Edits to a minibinder against a But2 domain protein

The target was the Ubiquitin 3 binding protein But2 C-terminal domain-containing protein from Sordariomycetidae.

Target sequence: MQFTTIVLSVLSAAAAVSAAPAQQQKRACEVKYPNALGFPINFHISKDATSNVPNDISFTIPANARGPCSLVYQFPVGTPITTTGNPALNIKALDGPATGSIVGTATFVADGQLHTINSFACRTTMGFELSIAGEAGSVNFSEVQGTGLWMTYNC

Starting binder, 66 residues: QDIRQMYEVPPDATPGERLAIAREQARRYQRLYRQARRRGDRALARQLRARLRGTREEIRYLRALL

Predicted starting complex, target first:
């Protein structure tokens, strides 16, 4: 029954994953900005034939936070994002039950829209590694309040 | 692992504060690079050189904001 495998397109029907619309409807989620950056302070993610340079980001989540804890990104229109090669990124969890797994992908664009990478059970420390997904590329941007990645909780 | 040392960066850190941290990162990577070369760890040395390049680009960017 190869038709039923096309259920993936139904799975892509955001309805199953779109708990977010109901959360967006109610009240603003709490926002947690990153409190630690591993390298560099602003992101310089790169990969070429001889090196692979991921960047790390970490969040301290309040102990009383209610899930889900969602990793999101937003780049206001006009935000400088400098890329070479293939800028698609893998996001790997560094903490929690998904540690070591790729938990999402992203290609950052300054479109002013909020994008959700994934959602997790909240942990006091939520760390992630961003790396070039393809064979070669680079992504450079500044991680500051209101631009880049943050987490939402208590939605 | 020393190469992945995390740094506390307040979300409202100024360009000057970020610059001070970036300069510390550059010094750390340079030390680790010299150590990797002395041990003959060419793969690690190559990665540290790439990290130094990125950190120096960041320093240049932050200096321009002052």
């Amino acid at each position: 029954m190869q038709f039923t495998t096309i259920v993936l397109s139904v799975l892509s029907a955001a309805a199953a994953v779109s708990a977010a619309p109901a959360q967006q409807q109610k009240r603003a989620c709490e926002v947690k900005y990153p409190n630690a950056l591993g390298f560099p302070i602003n992101f310089h993610i790169s990969k070429d034939a001889t090196s692979n340079v991921p960047n790390d980001i970490s969040f301290t989540i309040p102990a009383n936070a209610r899930g889900p804890c969602s990793l999101v990104y937003q780049f206001p229109v006009g935000t400088p994002i400098t890329t070479t090669g293939n800028p698609a990124l893998n996001i790997k969890a560094l903490d929690g039950p998904a540690t070591g797994s790729i938990v999402g992908t992203a290609t950052f664009v300054a479109d002013g829209q909020l994008h959700t990478i994934n959602s997790f059970a909240c942990r006091t420390t939520m760390g992630f590694e961003l790396s070039i997904a393809g064979e070669a590329g680079s992504v450079n941007f500044s991680e500051v309040q209101g631009t880049g990645l943050w987490m939402t909780y208590n939605c | 692992q020393d190469i992945r040392q995390m740094y506390e960066v307040p979300p409202d850190a100024t360009p000057g504060e970020r610059l001070a941290i970036a300069r510390e990162q550059a010094r750390r990577y340079q030390r680790l690079y010299r150590q990797a070369r002395r041990r003959g760890d060419r793969a690690l040395a190559r990665q540290l050189r790439a990290r130094l390049r990125g950190t120096r680009e960041e320093i240049r960017y932050l200096r321009a904001l002052l």

Every structure and outcome here reflects a computed view of the interface, not a laboratory measurement.

The first variant made R4->Y + E8->P in a loop of the starting binder, the initial template. R4 had formed salt bridges with target D56 and E129, while E8 only grazed target N35 and A36. The predicted call was reduced binding, and the template stayed. Neither new residue could be placed reliably. Losing a positive charge beside the target's acids was a plausible cause, though proline may also have strained the loop.

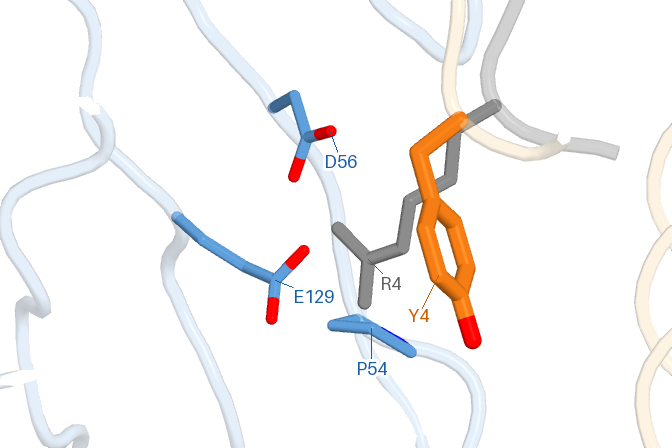
R4->Y near target P54, D56 and E129, with the old side chain gray, the new one orange and target residues blue. In every panel, a dashed line is a polar contact in that particular model; only those that persist from model to model count as bonds in the text.

A43->R changed a helix 2 residue that had no steady contact with the target. The modeled complex suggested about the same binding as the template, and the edit was not kept. Arginine found no lasting partner either, which probably explained the indifference.

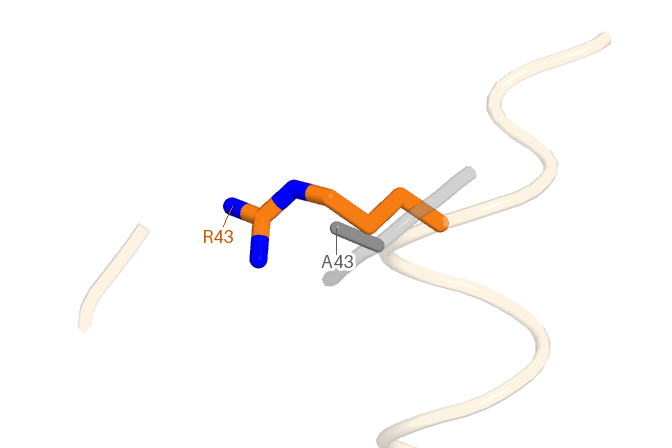
A43->R, with no target residue close enough to be drawn.

In P11->Y + G54->W + E57->Q, the old loop proline had rested against target Y33, and G54 and E57 in helix 2 had just reached target H44. The predicted outcome was an improvement, and this variant became the template. Y11 lay against target Y33, V144 and Q145, W54 met target F39 and H44, and Q57 had no steady partner. Binder Q47 gained contact with target V53, while binder V9 lost its backbone hydrogen bond to target N35. The aromatic rings probably helped by covering more surface, although no edit was tested alone.

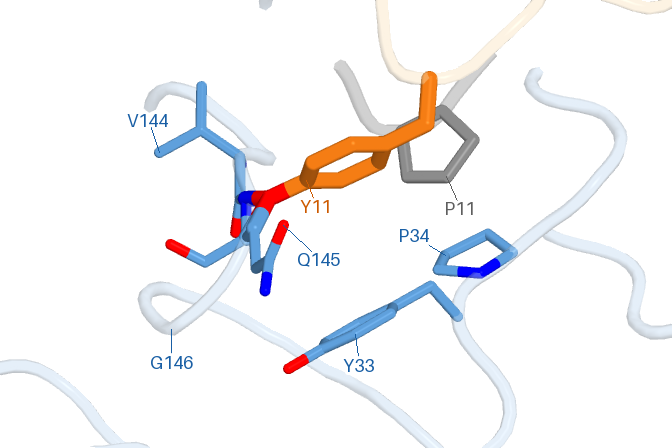
P11->Y near target Y33, P34, V144 and Q145.

Next came R4->L + Y7->L + R18->Y. R4 had paired with target D56 and E129 and touched L94, and Y7 had brushed target A36 and L37. R18, in helix 1, had hydrogen-bonded to the target's P40 backbone and leaned on I41. This variant was predicted to be a far weaker binder than the template and was dropped. Its placement was uncertain, so the loss of both arginines remained only a likely explanation.

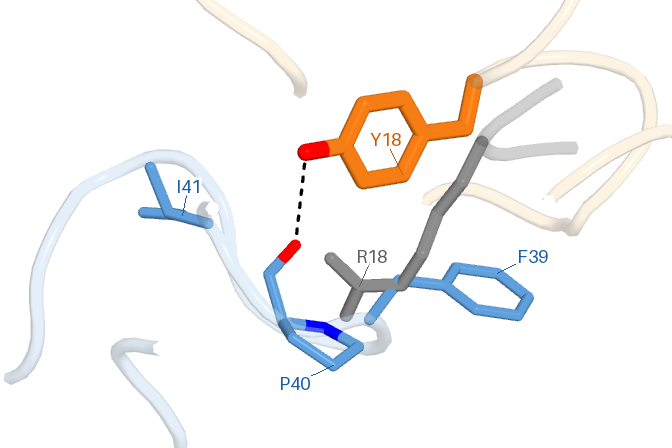
R18->Y near target F39, P40 and I41.

A50->L + E58->H altered helix 2, where A50 had skimmed target S51 and V53, and E58 had hydrogen-bonded to target N42 and H44. The prediction called for reduced binding, so the template stood. L50 settled against target V53, but H58 touched target P40 in place of the old hydrogen bonds. Binder R18 also lost its bond to the target's P40 backbone. The added packing apparently could not repay the lost polar contacts.

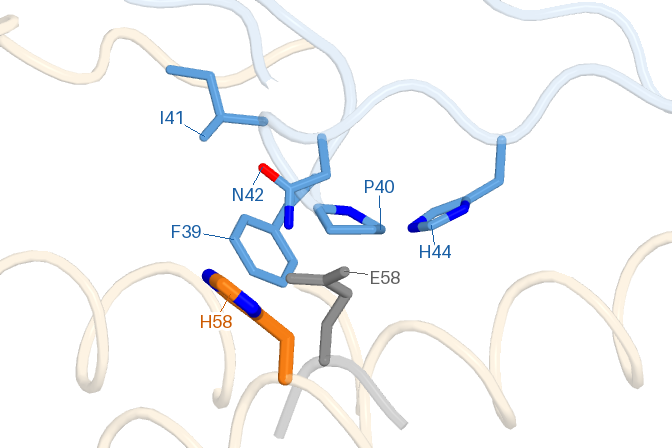
E58->H near target F39, P40, I41, N42 and H44.

E58->F changed only the glutamate that bonded to target N42 and H44. Modeling suggested much looser binding than the template's, and the edit was discarded. No dependable bound arrangement emerged. A phenyl ring cannot accept hydrogen bonds as a carboxylate does, so it probably left this polar patch unsatisfied.

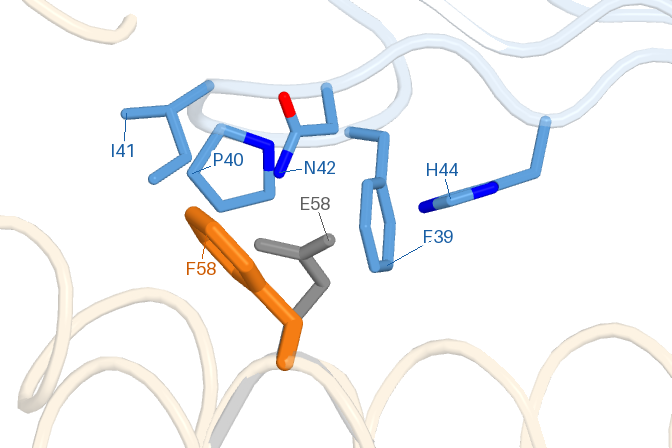
E58->F, laid onto the earlier design's pose, near target F39, P40, I41, N42 and H44.

Y29->F + R51->Y edited both helices. Y29 had made glancing contact with target G38, while R51 had lain against target V53 and hydrogen-bonded to the P54 backbone. The computed outcome was a large decline, and neither edit was kept. The new contacts could not be resolved. Tyrosine may have lacked the flexible reach of R51, but a cost from removing the Y29 hydroxyl could not be excluded.

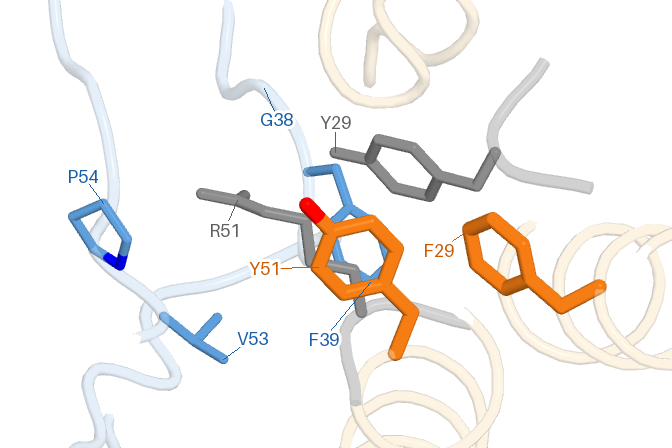
Y29->F + R51->Y near target G38, F39, V53 and P54.

R4->H replaced the arginine that paired with target D56 and E129 and touched L94. As a variant of the template, it was a weaker predicted binder and was set aside. H4 only brushed target P54, D56 and E129, and binder M6 and Y11 lost contact with target G38 and V144, respectively. Histidine is shorter and mostly neutral, which likely made it a poor partner for the acidic patch.

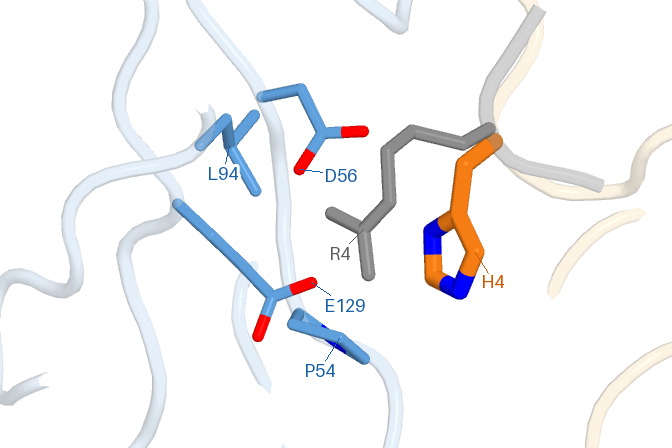
R4->H near target P54, D56, L94 and E129.

In V9->I + E58->D, the loop valine had touched target P40, and the glutamate had bonded to target N42 and H44. The predicted call was enhanced binding, and both edits entered the template. I9 contacted target L37 and P40 and regained the backbone hydrogen bond to N35. D58 kept the glutamate's hydrogen bonds while nestling against target I41, N42 and H44. Binder R51 also reached target F39, and binder W54 reached target N140. The shorter acid may have seated helix 2 closer while isoleucine filled space beside the loop, but their contributions were not separated.

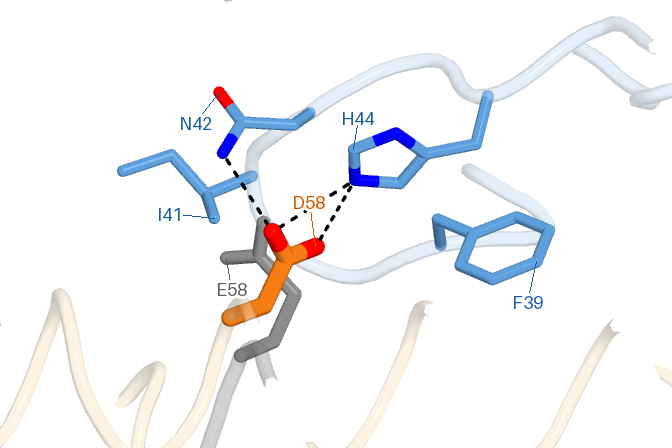
E58->D near target F39, I41, N42 and H44.

D58->Y exchanged the aspartate lying against target I41, N42 and H44 for an aromatic ring. The model suggested that this greatly loosened binding, and D58 stayed. The variant could not be positioned with confidence. Tyrosine can form hydrogen bonds, but its hydroxyl sits at the end of a bulky, uncharged ring, probably a poor match for a site that accommodated small acids.

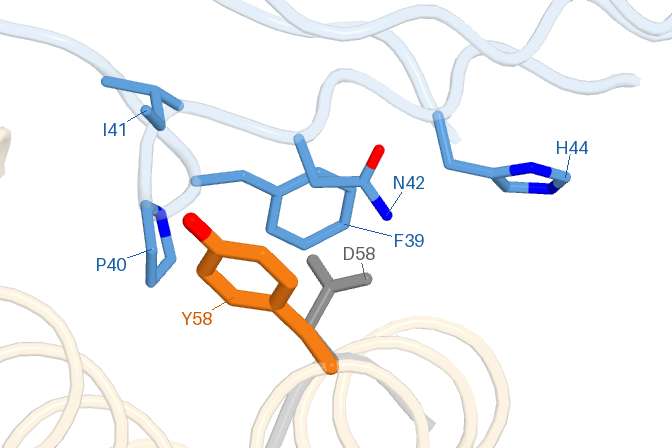
D58->Y near target F39, P40, I41, N42 and H44.

R51->K conserved the charge of a residue that touched target F39 and V53 and bonded to the P54 backbone. The expected outcome for binding was a decline, so arginine was retained. K51 preserved the contacts with target V53 and P54 but lost F39. Charge alone seemed insufficient, and arginine's broad, flat end may have suited the aromatic neighbor better.

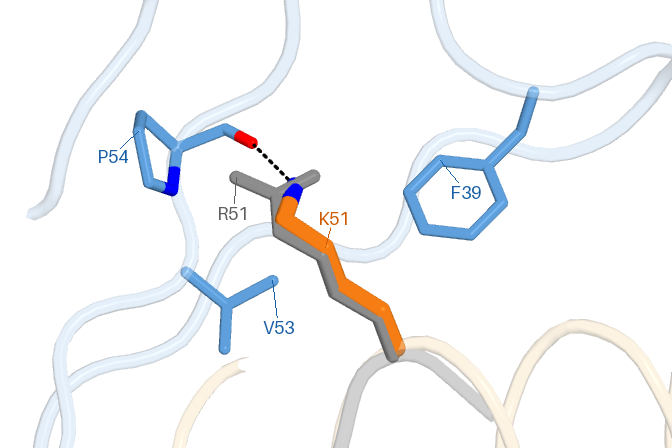
R51->K near target F39, V53 and P54.

Y11->H + R51->V followed. Y11 had covered target Y33, P34, V144 and Q145, with hydrogen bonds to E143 and the V144 and Q145 backbone. R51 had engaged target F39, V53 and P54. The variant was modeled as a far weaker binder and was not adopted. H11 retained only target Y33 and Q145, and V51 touched target F39 and V53 without bonding to P54. Both smaller residues gave up hydrogen bonds, and either could have driven the loss.

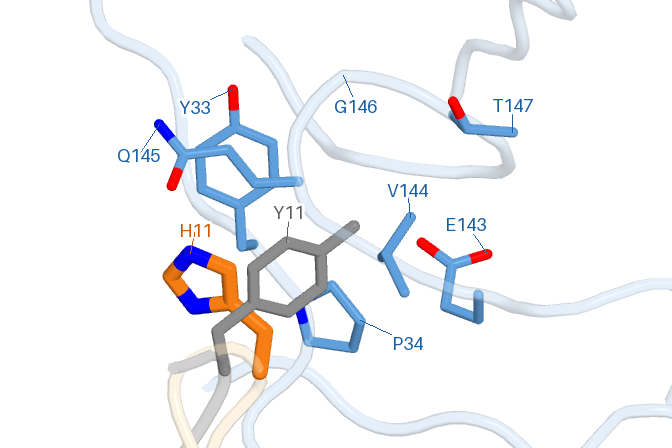
Y11->H near target Y33, P34, E143, V144 and Q145.

D58->L put a nonpolar side chain of similar shape where aspartate had bonded to target N42 and H44. The predicted call was sharply reduced binding, leaving the template unchanged. No trustworthy pose was found. Taken with the aromatic substitutions, this suggested that the site needed the acid's polar chemistry, and that avoiding a large ring was not enough.

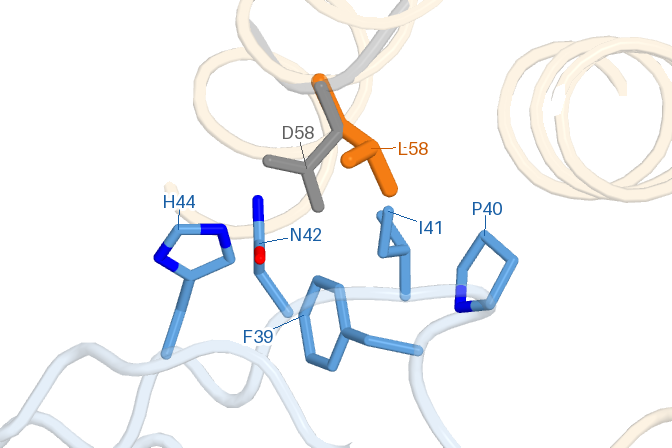
D58->L, laid onto the earlier design's pose, near target F39, P40, I41, N42 and H44.

Q47->L replaced a helix 2 glutamine that touched target N52 and hydrogen-bonded to its backbone. The modeled complex pointed to looser binding, and Q47 stayed. L47 rested on target V53 instead. Farther away, binder Q25 lost its bond to the target's G38 backbone, and binder I9 and L62 lost target P40 and I41, respectively. Removing the amide may have let the whole binder shift.

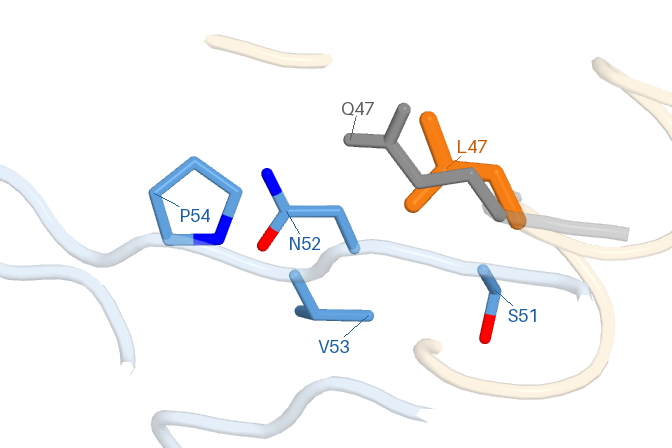
Q47->L near target S51, N52, V53 and P54.

In Y7->N + T55->M, the loop tyrosine had shared a backbone-to-backbone hydrogen bond with target L37, and T55 in helix 2 had scarcely reached target F39. The computed outcome was a decline, and the edits were left behind. M55 gained target P40, but N7 only grazed target L37. Binder M6 lost target I57 and S58, and binder R18 lost target I41. Since asparagine offers the same backbone groups, one edit or both probably moved the loop.

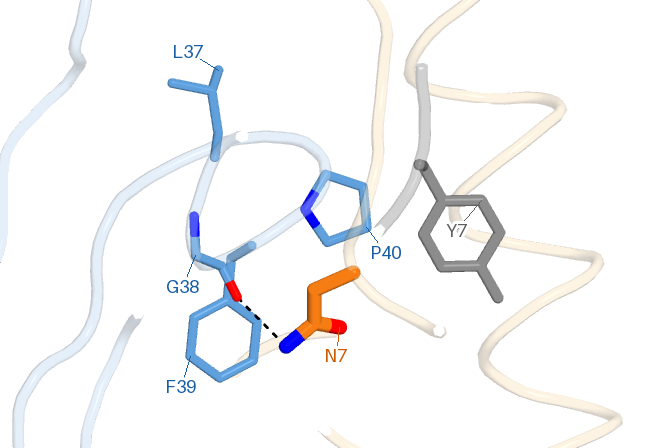
Y7->N, with the old binder laid onto the new pose, near target L37, G38, F39 and P40.

Another variant combined I9->R + I21->P + R51->Q. I9 had bonded to the target's N35 backbone and touched L37 and P40, I21 had also met target P40, and R51 had engaged target F39, V53 and P54. It was predicted to be a much weaker binder and was dropped. Its contacts could not be assigned. Proline may have disrupted helix 1, though adding charge at position 9 or removing it at 51 could also have mattered.

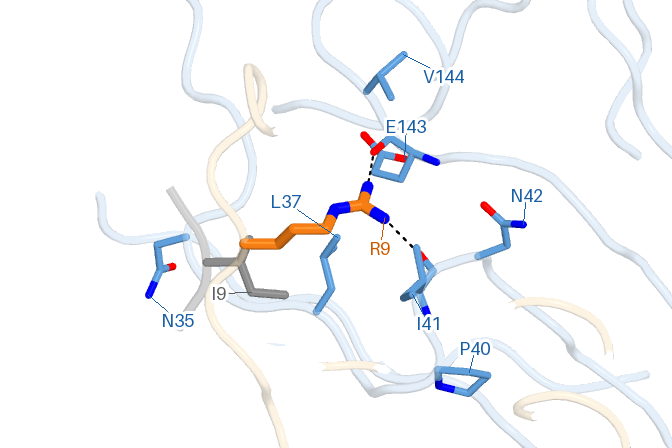
I9->R near target N35, L37, P40, I41 and N42.

Y61->E changed a helix 2 tyrosine that had only marginal contact with target N42. The predicted call was greatly enhanced binding, and the variant became the template. E61 had no steady target partner. Binder W54 gained contact with target S46, while binder Y11 lost its hydrogen bond to the target's Q145 backbone. The gain belonged to this single edit, but the contacts did not explain its size.

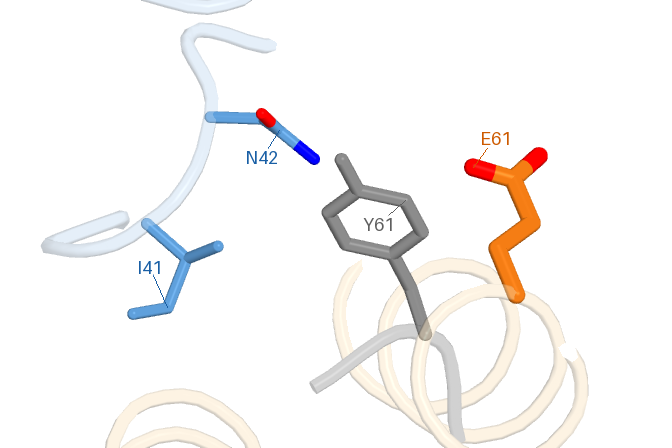
Y61->E near target I41 and N42.

In R4->H + M6->Q + A22->V, R4 had formed a salt bridge with target D56, M6 had lain among target L37, D56, I57 and S58, and A22 in helix 1 had touched target I41. The modeled complex suggested far looser binding, so the template stood. H4 hydrogen-bonded to target D56, Q6 kept only a hydrogen bond to target S58, and V22 still met target I41. The new bonds were apparently poor substitutes for the salt bridge and methionine's packing, though the larger valine may have contributed.

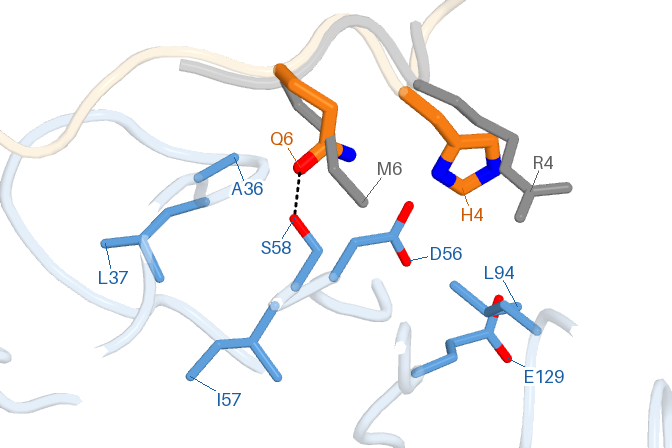
R4->H + M6->Q near target L37, D56, I57, S58 and E129.

Y11->P + E17->Q restored the original proline where tyrosine had covered target Y33, V144 and Q145, and neutralized a helix 1 residue with no steady target contact. The predicted outcome was a decline, and the template was retained. P11 touched only target Q145, Q17 remained unengaged, and binder W54 lost target S46. The missing ring was the likelier cause, although the edits were not separated.

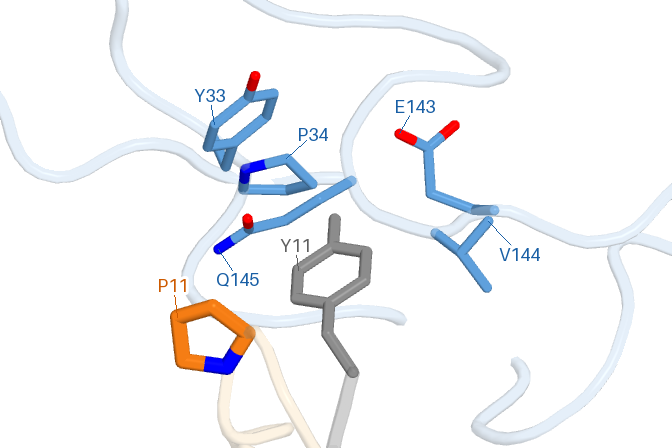
Y11->P near target Y33, P34, E143, V144 and Q145.

The best design overall carried V9->I + P11->Y + G54->W + E57->Q + E58->D + Y61->E. It was predicted to bind far better than the start, with a confidently modeled interface.

Final binder: QDIRQMYEIPYDATPGERLAIAREQARRYQRLYRQARRRGDRALARQLRARLRWTRQDIRELRALL

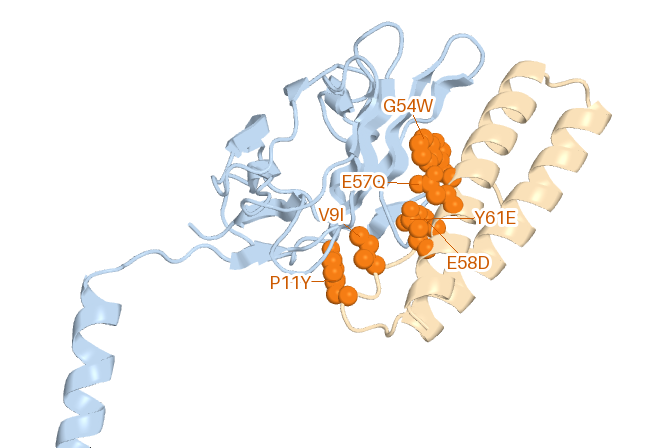
The final complex, with the target pale blue, the binder pale orange and side chains that differ from the start as orange spheres.

Along binder helix 2, the predictions favored an acid at position 58 to hydrogen-bond with target N42 and H44, with aspartate preferred when paired with I9. They favored arginine at 51, even over lysine, to span target F39, V53 and the P54 backbone, and glutamine over leucine at 47 beside target N52. Binder W54 covered target F39, H44, S46, S138 and N140, although its benefit was never isolated. Glutamate was strongly preferred to tyrosine at 61, for no clear structural reason.

In the binder's loop, the predictions favored arginine at 4 facing target D56 and, on the evidence of combined edits, methionine at 6 against target L37 and I57, a nonpolar residue at 9, and tyrosine at 11 over target Y33, V144 and Q145. Binder R18, I21, A22 and Q25 held helix 1 against target G38, P40 and I41. The predictions disfavored aromatic or nonpolar residues at 58, any tested replacement of R4 or R51, and trading an established hydrogen bond or salt bridge for nonpolar bulk at the same position.